A binder for this site on an RNA polymerase sigma factor from Bacteroidota faces a mixed chemical problem. The target's helices place hydrophobic side chains among lysines and arginines, so a partner has to cover nonpolar surface without burying charged groups unpaired. The binder considered here is a nanobody of 119 residues, numbered sequentially along its chain. All structures and binding outcomes described are computational predictions, and none comes from an assay.

The target sequence, possibly a single domain of the protein, is: MDSFTDNALMLKVKSGDLDKLGHLFKRYGRSLYGFYFRFTRDPELSEDLVQDVFERVLKYRHTYRGDGKFITWLYHLARNVLVDYHKRAARLGIREDIGKKEEALPDTAALGEATEKEADLKLMELALDHLSEEKKELLLLTKFQGLKYKDIATIYNCSEANVKVKVFRAVQDLREAFRKIQAKGISI

The starting nanobody is: QVQLVESGGGLVQAGGSLRLSCAASGIDLEEAIPGWYRQAPGKERELVAGIDDDPGDTYYADSVKGRFTISRDNAKNTVYLQMNSLKPEDTAVYYCAAIDLGPDLFYYWGQGTQVTVSS

Co-folded model of the target and the binder:
């Protein structure tokens, strides 16, 4: 039970009480991990990217003005970390391959509830990977992180109307991706 | 446990109307990405209509625009498909689906309801 707001915690971090950064990490660390895992599919790398975000929170703490939501500022930093990851991966020849996720799917002949849940999760990840990086990011920010169109507009530096159009297109593409996966796995 | 239960299918004459319902339990459809799909015999399943978080944000396949209307009742956790001016080509099994990108990251399908349009 944490009665401090994000802004209150961040003001304490700015004033030198760095233990309060740990409270923000407890609040947002897991959701950031889930965000990055959808791009990296690598647990250790995803943890490293989360750590990179909080290193940037500390580094840039004095630029946080508190006139908006902390989560919006946090996801500005998180997108920059993701961009840097993609640039580094491209230079080093580290690549994400949609086909590799299909190869990682568990054998559907295994009949346990845990096995079925693991297979469903892999199919969901495959559907997200059918989308462009921007559409996948947008869906994760809106549906997984629960950011409002206003917050997304701030992050993308565009209008709320533009965000609404992009979300509509991304949702349509996601529905089509699930249809395609269903057609491959089920002959009804 | 999440369940999506379709109802409202049946046999109807061409030009008639049907209203399909998809009642959900175990998932909040307002926070999910619901949609209606259909599969005619010998054809691939196709997206028919979708509804977003915001009432009025709807998607329709070209083949059903102006004839079908998707809506939701959040108090009943239910999504509807009003199908007017039905044609024999609308004959299919209709499926409700919901995509949940929350912490559990799942997608769900109903069992389907048959719609048959006779000429």
């Amino acid at each position: 039970m944490d009665s401090f707001t994000d802004n209150a915690l961040m003001l304490k971090v700015k004033s030198g009480d760095l233990d309060k950064l740990g409270h923000l990490f407890k609040r947002y660390g897991r959701s950031l991990y889930g965000f990055y895992f959808r791009f990296t599919r690598d647990p250790e790398l995803s943890e490293d990217l989360v750590q990179d975000v909080f290193e940037r929170v500390l580094k840039y703490r004095h630029t946080y003005r508190g006139d908006g939501k902390f989560i919006t500022w946090l996801y500005h930093l998180a997108r920059n970390v993701l961009v840097d990851y993609h640039k580094r991966a491209a230079r080093l020849g580290i690549r994400e391959d949609i086909g590799k996720k299909e190869e990682a799917l568990p054998d559907t002949a295994a009949l346990g509830e845990a096995t079925e849940k693991e297979a469903d999760l892999k199919l969901m990840e495959l559907a997200l990977d059918h989308l462009s990086e921007e559409k996948k990011e947008l869906l994760l920010l809106t549906k997984f992180q629960g950011l409002k169109y206003k917050d997304i507009a701030t992050i993308y530096n565009c209008s709320e109307a533009n965000v609404k159009v992009k979300v509509f297109r991304a949702v349509q593409d996601l529905r089509e991706a699930f249809r395609k996966i269903q057609a491959k796995g089920i002959s009804i | 446990q999440v369940q999506l239960v379709e109802s409202g299918g049946g046999l109807v004459q061409a030009g008639g109307s049907l209203r399909l319902s998809c009642a959900a339990s175990g998932i909040d459809l307002e926070e999910a990405i619901p949609g209606w799909y259909r599969q005619a015999p010998g054809k691939e399943r196709e997206l028919v209509a979708g509804i977003d978080d915001d009432p009025g944000d709807t998607y329709y396949a070209d083949s059903v625009k102006g004839r079908f209307t998707i809506s939701r009742d959040n108090a009943k956790n239910t999504v509807y498909l009003q199908m007017n001016s039905l044609k024999p080509e609308d004959t299919a099994v209709y499926y409700c689906a919901a995509i949940d990108l929350g912490p559990d990251l799942f997608y769900y399908w109903g069992q389907g309801t048959q719609v048959t349009v006779s000429s």

In the starting model, the binder's CDR3 lies against the target's M124, L174 and F178, while aspartates in CDR2 pair with the target's K143 and K164. Binder P34 and I51 hydrogen-bond through their backbones to target R175, and framework residues E44 and W109 reach target R179 and Q182, respectively. Each step makes replacements in the binder and is compared with the parent sequence, the best design up to that point.

The first step combines L101I, L105I and Y107R in CDR3. L101 rests on the target's L128, L139, K143 and L174, L105 on R38 and M124, and Y107 on L123, M124 and F178. On this prediction, the replacements would make binding weaker. The variant has no reliable pose. A charge in a nonpolar setting may be unfavorable, but arginine's effect cannot be separated from that of the isoleucines.

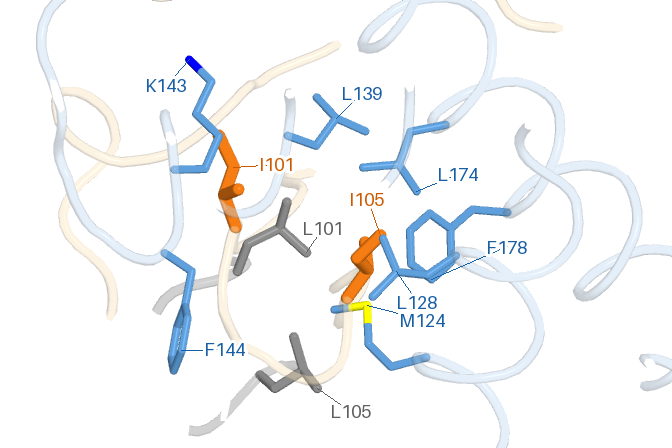
L101I and L105I near target M124, L139 and L174, with the variant laid onto the earlier pose; old side chains are gray, new ones orange and target residues blue. Throughout, dashed lines are the polar contacts of just the one model drawn; the text follows the consensus of the predictions, so the two can differ.

I99F, G102L and Y107M also alter CDR3. I99 sits against the target's M124, L174, R175 and F178, G102 grazes F144, and Y107 covers L123, M124 and F178. Carrying these replacements, the binder is predicted to be impaired in binding relative to the parent sequence. Its placement is uncertain, although added bulk at 99 or 102 could plausibly crowd the loop.

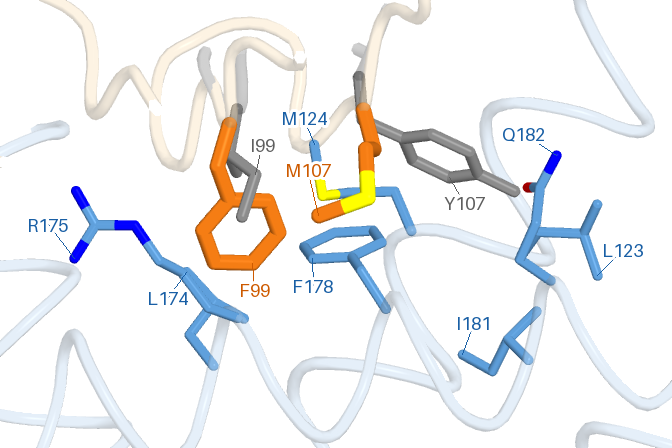
Y107M and I99F, laid onto the earlier pose, near target M124, L174 and F178.

D54Y and D57N remove the CDR2 carboxylates that pair with target K164, while I99L reshapes the side chain against L174 and F178. This variant is predicted to show weaker binding than the parent sequence. No dependable complex emerges, and either the missing charges or the leucine could be responsible.

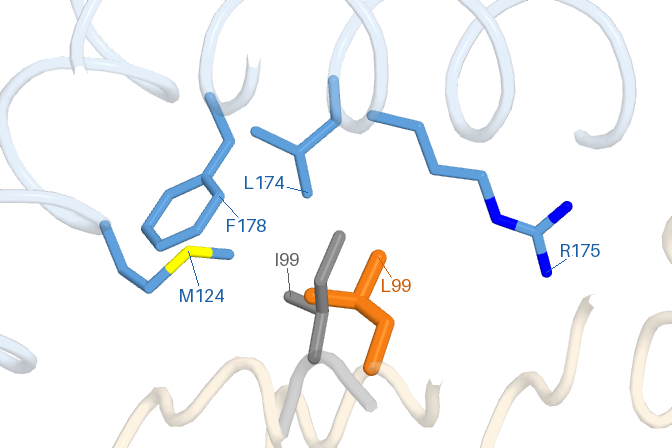
I99L beside target M124, L174, R175 and F178.

G35F puts a ring on a CDR1 glycine that only brushes target R175. The replacement is expected to weaken the interaction with the target. The model settles on no clear pose; perhaps there is too little room beside P34, whose backbone holds R175.

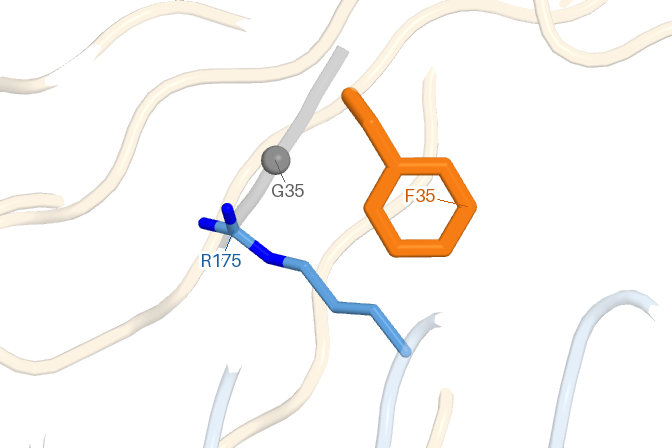
G35F and target R175.

D100N neutralizes a CDR3 residue that has no consistent contact with the target. On this prediction, it would make binding stronger, and it enters the parent sequence. Asparagine makes no lasting contact either, so the contacts leave the gain unexplained; an effect on loop conformation or overall charge is possible.

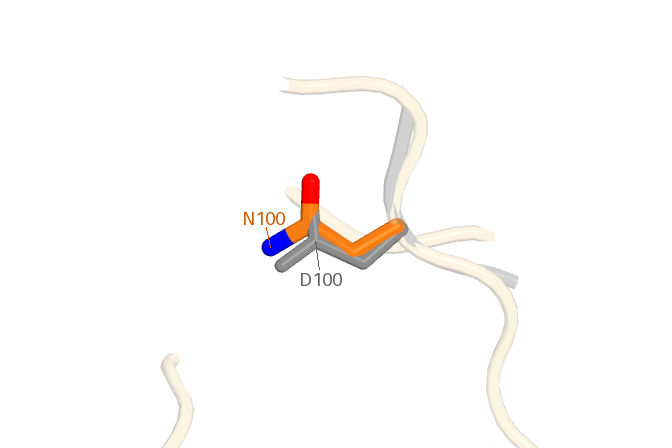
D100N, with no target residue close enough to be drawn.

The next step joins P55E in CDR2 with I99L and D104R in CDR3. Of the old residues, only I99 steadily touches the target, at M124, L174 and F178. With these replacements, predicted binding is greatly impaired. The variant cannot be placed with confidence, and the loss cannot be assigned to any one change.

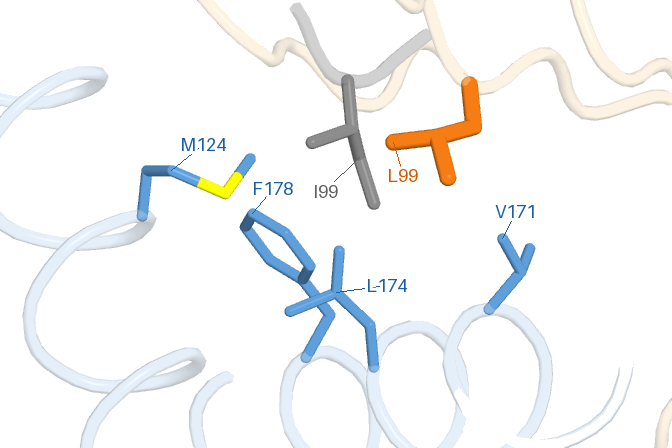
I99L among target M124, V171, L174 and F178.

P55E is then combined with D57A and Y107N. P55 is free of regular contacts, D57 now lies against target F168, and Y107 spans L123, M124, F178 and I188. The variant is expected to bind far more strongly than the parent sequence, and all three replacements are carried forward. E55 reaches target K148 and hydrogen-bonds to the backbone of Y149, while A57 stays on F168. N107 keeps F178 and hydrogen-bonds to Q182 through both side chain and backbone. Binder D52 trades its salt bridge to K143 for a backbone hydrogen bond. Removing a charge beside F168 and fitting a small amide beside Q182 both make chemical sense, but their contributions are not isolated.

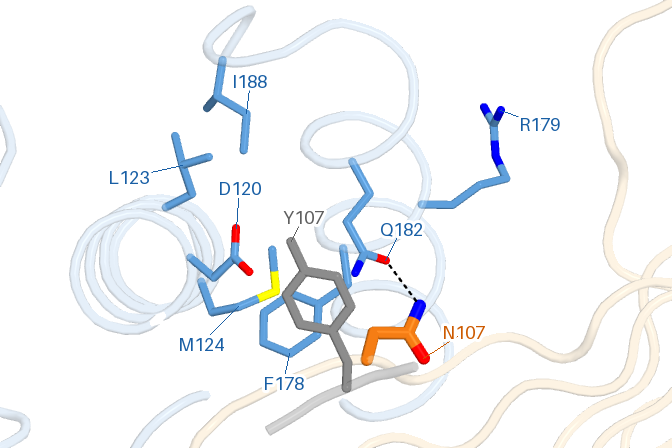
Y107N near target M124, F178 and Q182.

A57I and Y59K change the CDR2 residues on target F168, of which Y59 also touches Q172, and N107Y restores tyrosine in place of the partner of F178 and Q182. Together they are predicted to weaken the interaction greatly. I57 extends to K164, K59 loses Q172, and Y107 regains M124 but gives up the hydrogen bonds to Q182. The backbone bond from binder I51 to R175 also disappears. Lysine may cover F168 less well than tyrosine does, though any of the replacements could contribute.

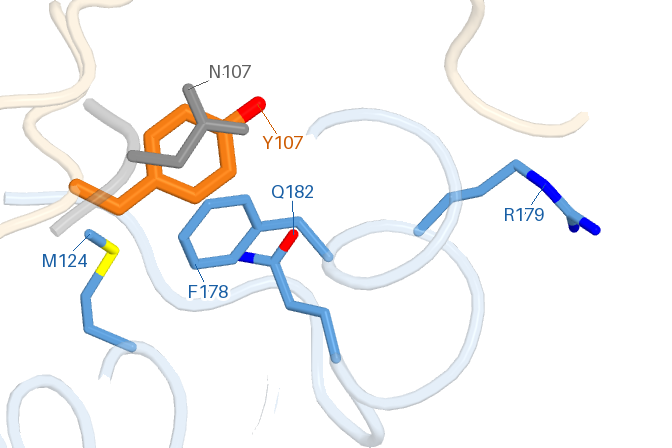
N107Y near target M124, F178 and Q182.

D54E and D104N alter residues that currently have no stable partner, and L105I alters one lying on the target's M124, E125 and F178. On this prediction, the set would make binding much weaker. E54 forms a salt bridge with K148, but binder E55 loses its hold on K148 and Y149. N104 remains unengaged, and I105 leaves M124 and F178 for R38 while keeping E125. The new ion pair apparently does not compensate for what is displaced.

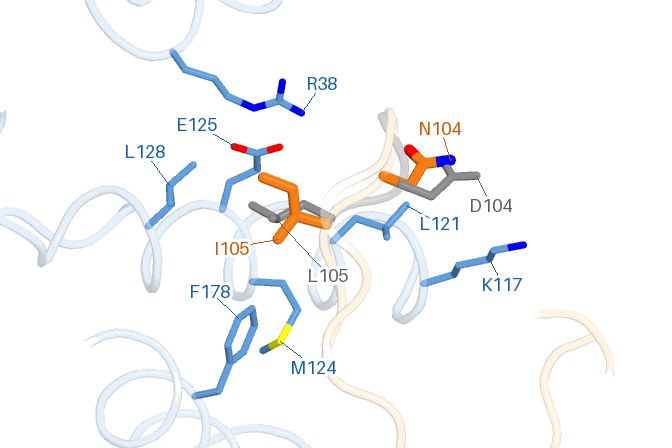
L105I and D104N near target R38, M124, E125 and F178.

L101F, L105P and F106G remodel CDR3. L101 contacts the target's L139, K143 and L174, L105 contacts M124, E125 and F178, and F106 contacts D120 and M124. Carrying them, the binder is improved in predicted binding, and this variant becomes the parent sequence. F101 spreads across M124, K143, F144 and L174, P105 rests on M124, and G106 makes only glancing contact. Binder E55 again lets go of K148 and Y149, so those contacts appear dispensable. The ring may fill the hydrophobic patch better, with proline and glycine adjusting the loop, but the credit belongs to the set.

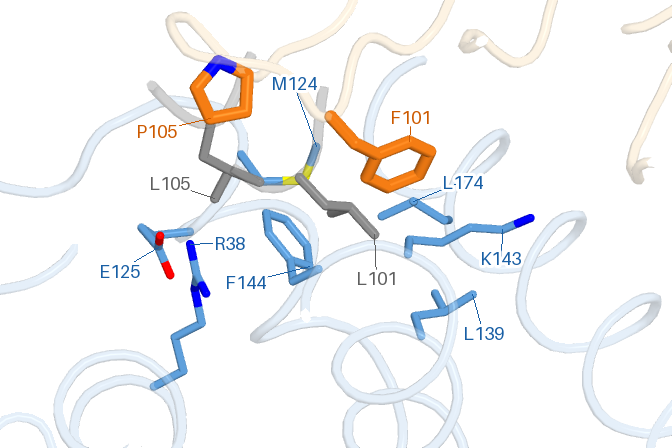
L101F and L105P near target M124, K143, F144 and L174.

I99L is next made alone, where isoleucine lies against the target's L174, R175 and F178. The variant is predicted to show weaker binding than the parent sequence. Leucine keeps L174 and F178 but loses R175 here. Since the two residues are isomers, the preference probably concerns shape, with branching at the beta carbon suiting this position.

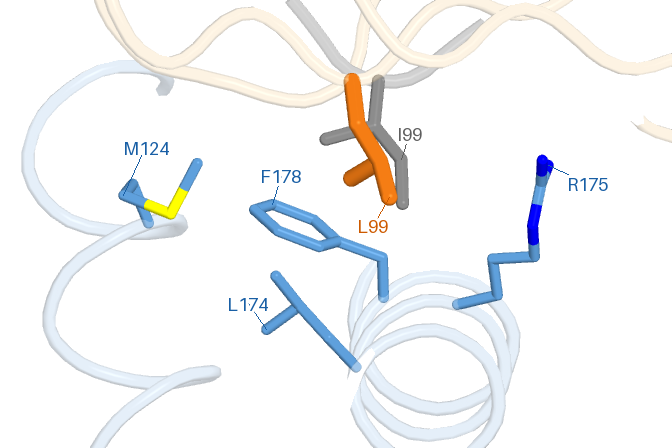
I99L against target L174, R175 and F178.

The same I99L, at the same contacts, is combined with D53V and D104R; D53 skims target Y149, and D104 has no regular partner. The combination is expected to weaken the interaction. V53 meets K143, R104 forms a salt bridge with D120, and L99 retains R175 and adds V171. However, binder P34 and L47 lose R175, which turns to I33 and Y37, and E44 loses R179. The new contacts seem insufficient to offset the leucine and this rearrangement.

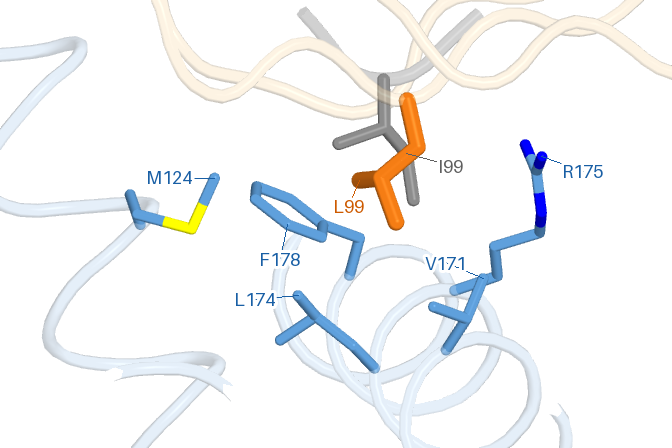
I99L among target V171, L174, R175 and F178.

P105K replaces the CDR3 proline on target M124 with a flexible, charged residue. On this prediction, binding would be about the same, and proline is retained. Lysine lies against F144 instead, which suggests that neither the proline ring nor its M124 contact is essential.

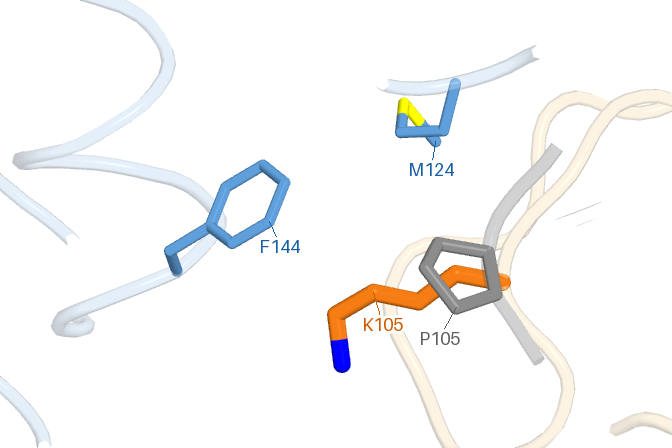
P105K with target M124 and F144.

P34G removes the ring of the CDR1 proline whose backbone hydrogen-bonds to target R175. Carrying it, the binder is predicted to be impaired in binding. G34 scarcely reaches R175, and binder N107 loses its backbone bond to Q182. Glycine has the same carbonyl, so proline's likely role is to hold that group in position.

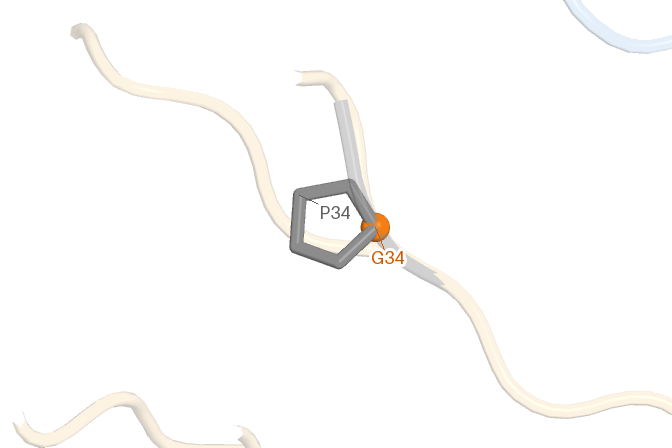
P34G, with the old binder laid onto the new pose and no target residue close enough to be drawn.

A57F, I99L and F101L follow. A57 now lightly touches target F168, I99 lies on L174, R175 and F178, and F101 covers M124, K143, F144 and L174. The variant is expected to bind far more weakly than the parent sequence. The pose shifts, with F57 meeting K164 and L101 losing M124 and L174, although L99 keeps its partners. Binder P34 and L47 release R175, E44 releases R179, and D104 approaches the like-charged target D120. More bulk at 57 and less at 101 may compound the cost of leucine at 99.

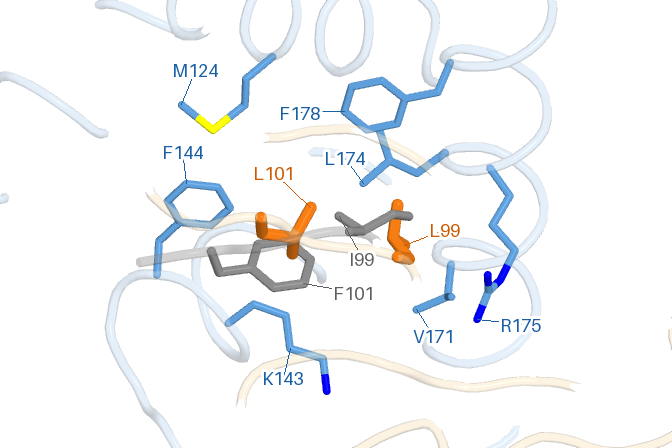
F101L and I99L near target M124, F144, L174 and F178.

E31L replaces a CDR1 glutamate that makes no sustained target contact. It is expected to leave the interaction essentially alone and is not adopted. Leucine likewise stays clear of the target, and a regained backbone bond from binder D52 to K143 brings no evident benefit.

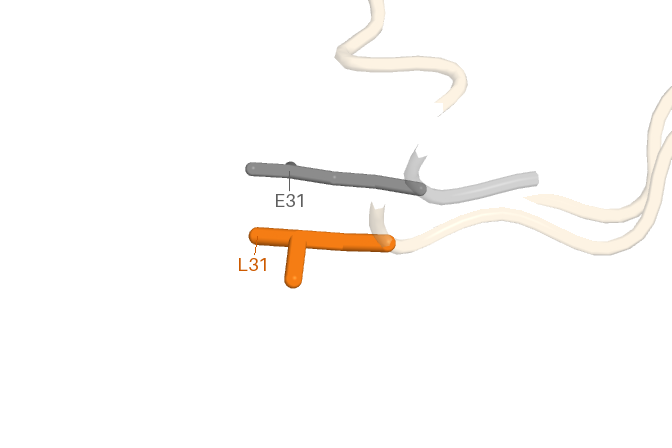
E31L, with no target residue near enough to be drawn.

I33V shortens the CDR1 residue on target V171, I99L again alters the partner of L174, R175 and F178, and N107F replaces the amide beside F178 and Q182. On this prediction, they would make binding much weaker. V33 only grazes the target, L99 loses R175, and the salt bridge from binder E44 to R179 breaks. F107 contacts R175 and F178, keeping only the backbone bond to Q182. Looser packing at 33 and crowding at 107 may add to the leucine's effect.

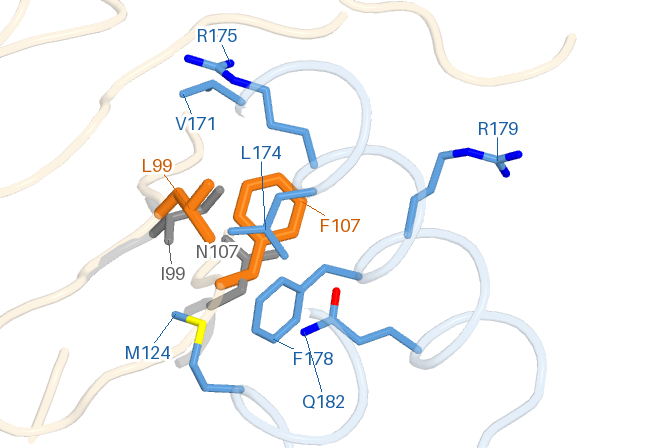
I99L and N107F near target L174, R175, F178 and Q182.

N107I exchanges the same amide, which touches target F178 and hydrogen-bonds to Q182, for a branched hydrocarbon. With it, predicted binding is about unchanged, and the parent sequence stands. Isoleucine keeps F178 without bonding to Q182, while binder D52 regains its backbone bond to K143. The Q182 bonds therefore appear replaceable, and modest size may matter more than polarity here.

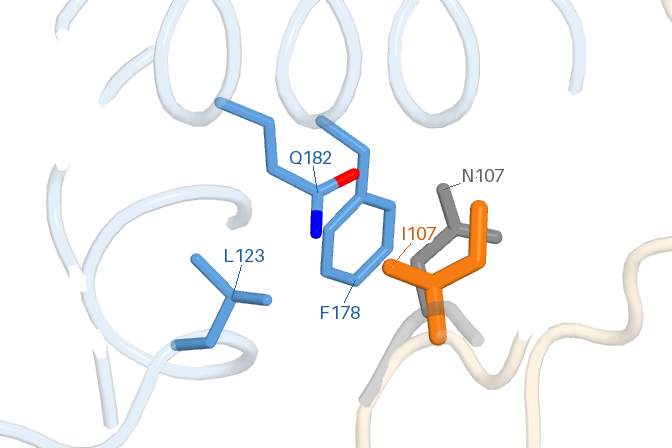
N107I beside target L123, F178 and Q182.

The best design carries P55E, D57A, D100N, L101F, L105P, F106G and Y107N. Its interface is modelled with confidence, and its predicted binding is far stronger than that of the starting nanobody.

Its sequence is: QVQLVESGGGLVQAGGSLRLSCAASGIDLEEAIPGWYRQAPGKERELVAGIDDDEGATYYADSVKGRFTISRDNAKNTVYLQMNSLKPEDTAVYYCAAINFGPDPGNYWGQGTQVTVSS

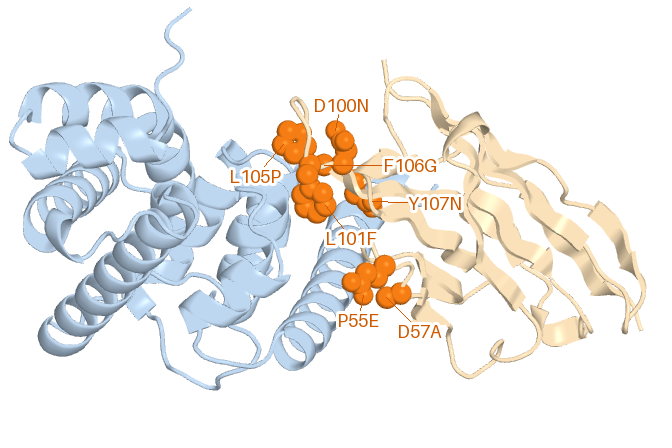
The final complex, with the target pale blue, the binder pale orange and side chains that differ from the start as orange spheres.

The predictions favor a binder that covers the target's hydrophobic patch with closely fitted CDR3 side chains. Isoleucine suits position 99, against L174, R175 and F178. Phenylalanine at 101 spans M124, K143, F144 and L174, though it is supported only in combination with other replacements. Position 107 accepts asparagine or isoleucine against F178, position 105 accepts proline or lysine, and position 100 prefers asparagine to aspartate.

Around this core, the favored design keeps proline at 34 and the backbone of I51 directed at target R175, with L47 alongside. Binder I33 and D52 lie on V171, Y59 on F168 and Q172, and the framework's E44 and W109 pair with R179 and Q182. The predictions argue most directly against leucine at 99, glycine at 34 and phenylalanine at 35. Bulky residues at 57 and a return to aromatic residues at 107 are suspect on the weaker evidence of combined replacements. Variants that gain a peripheral salt bridge while disturbing the existing contacts are also disfavored.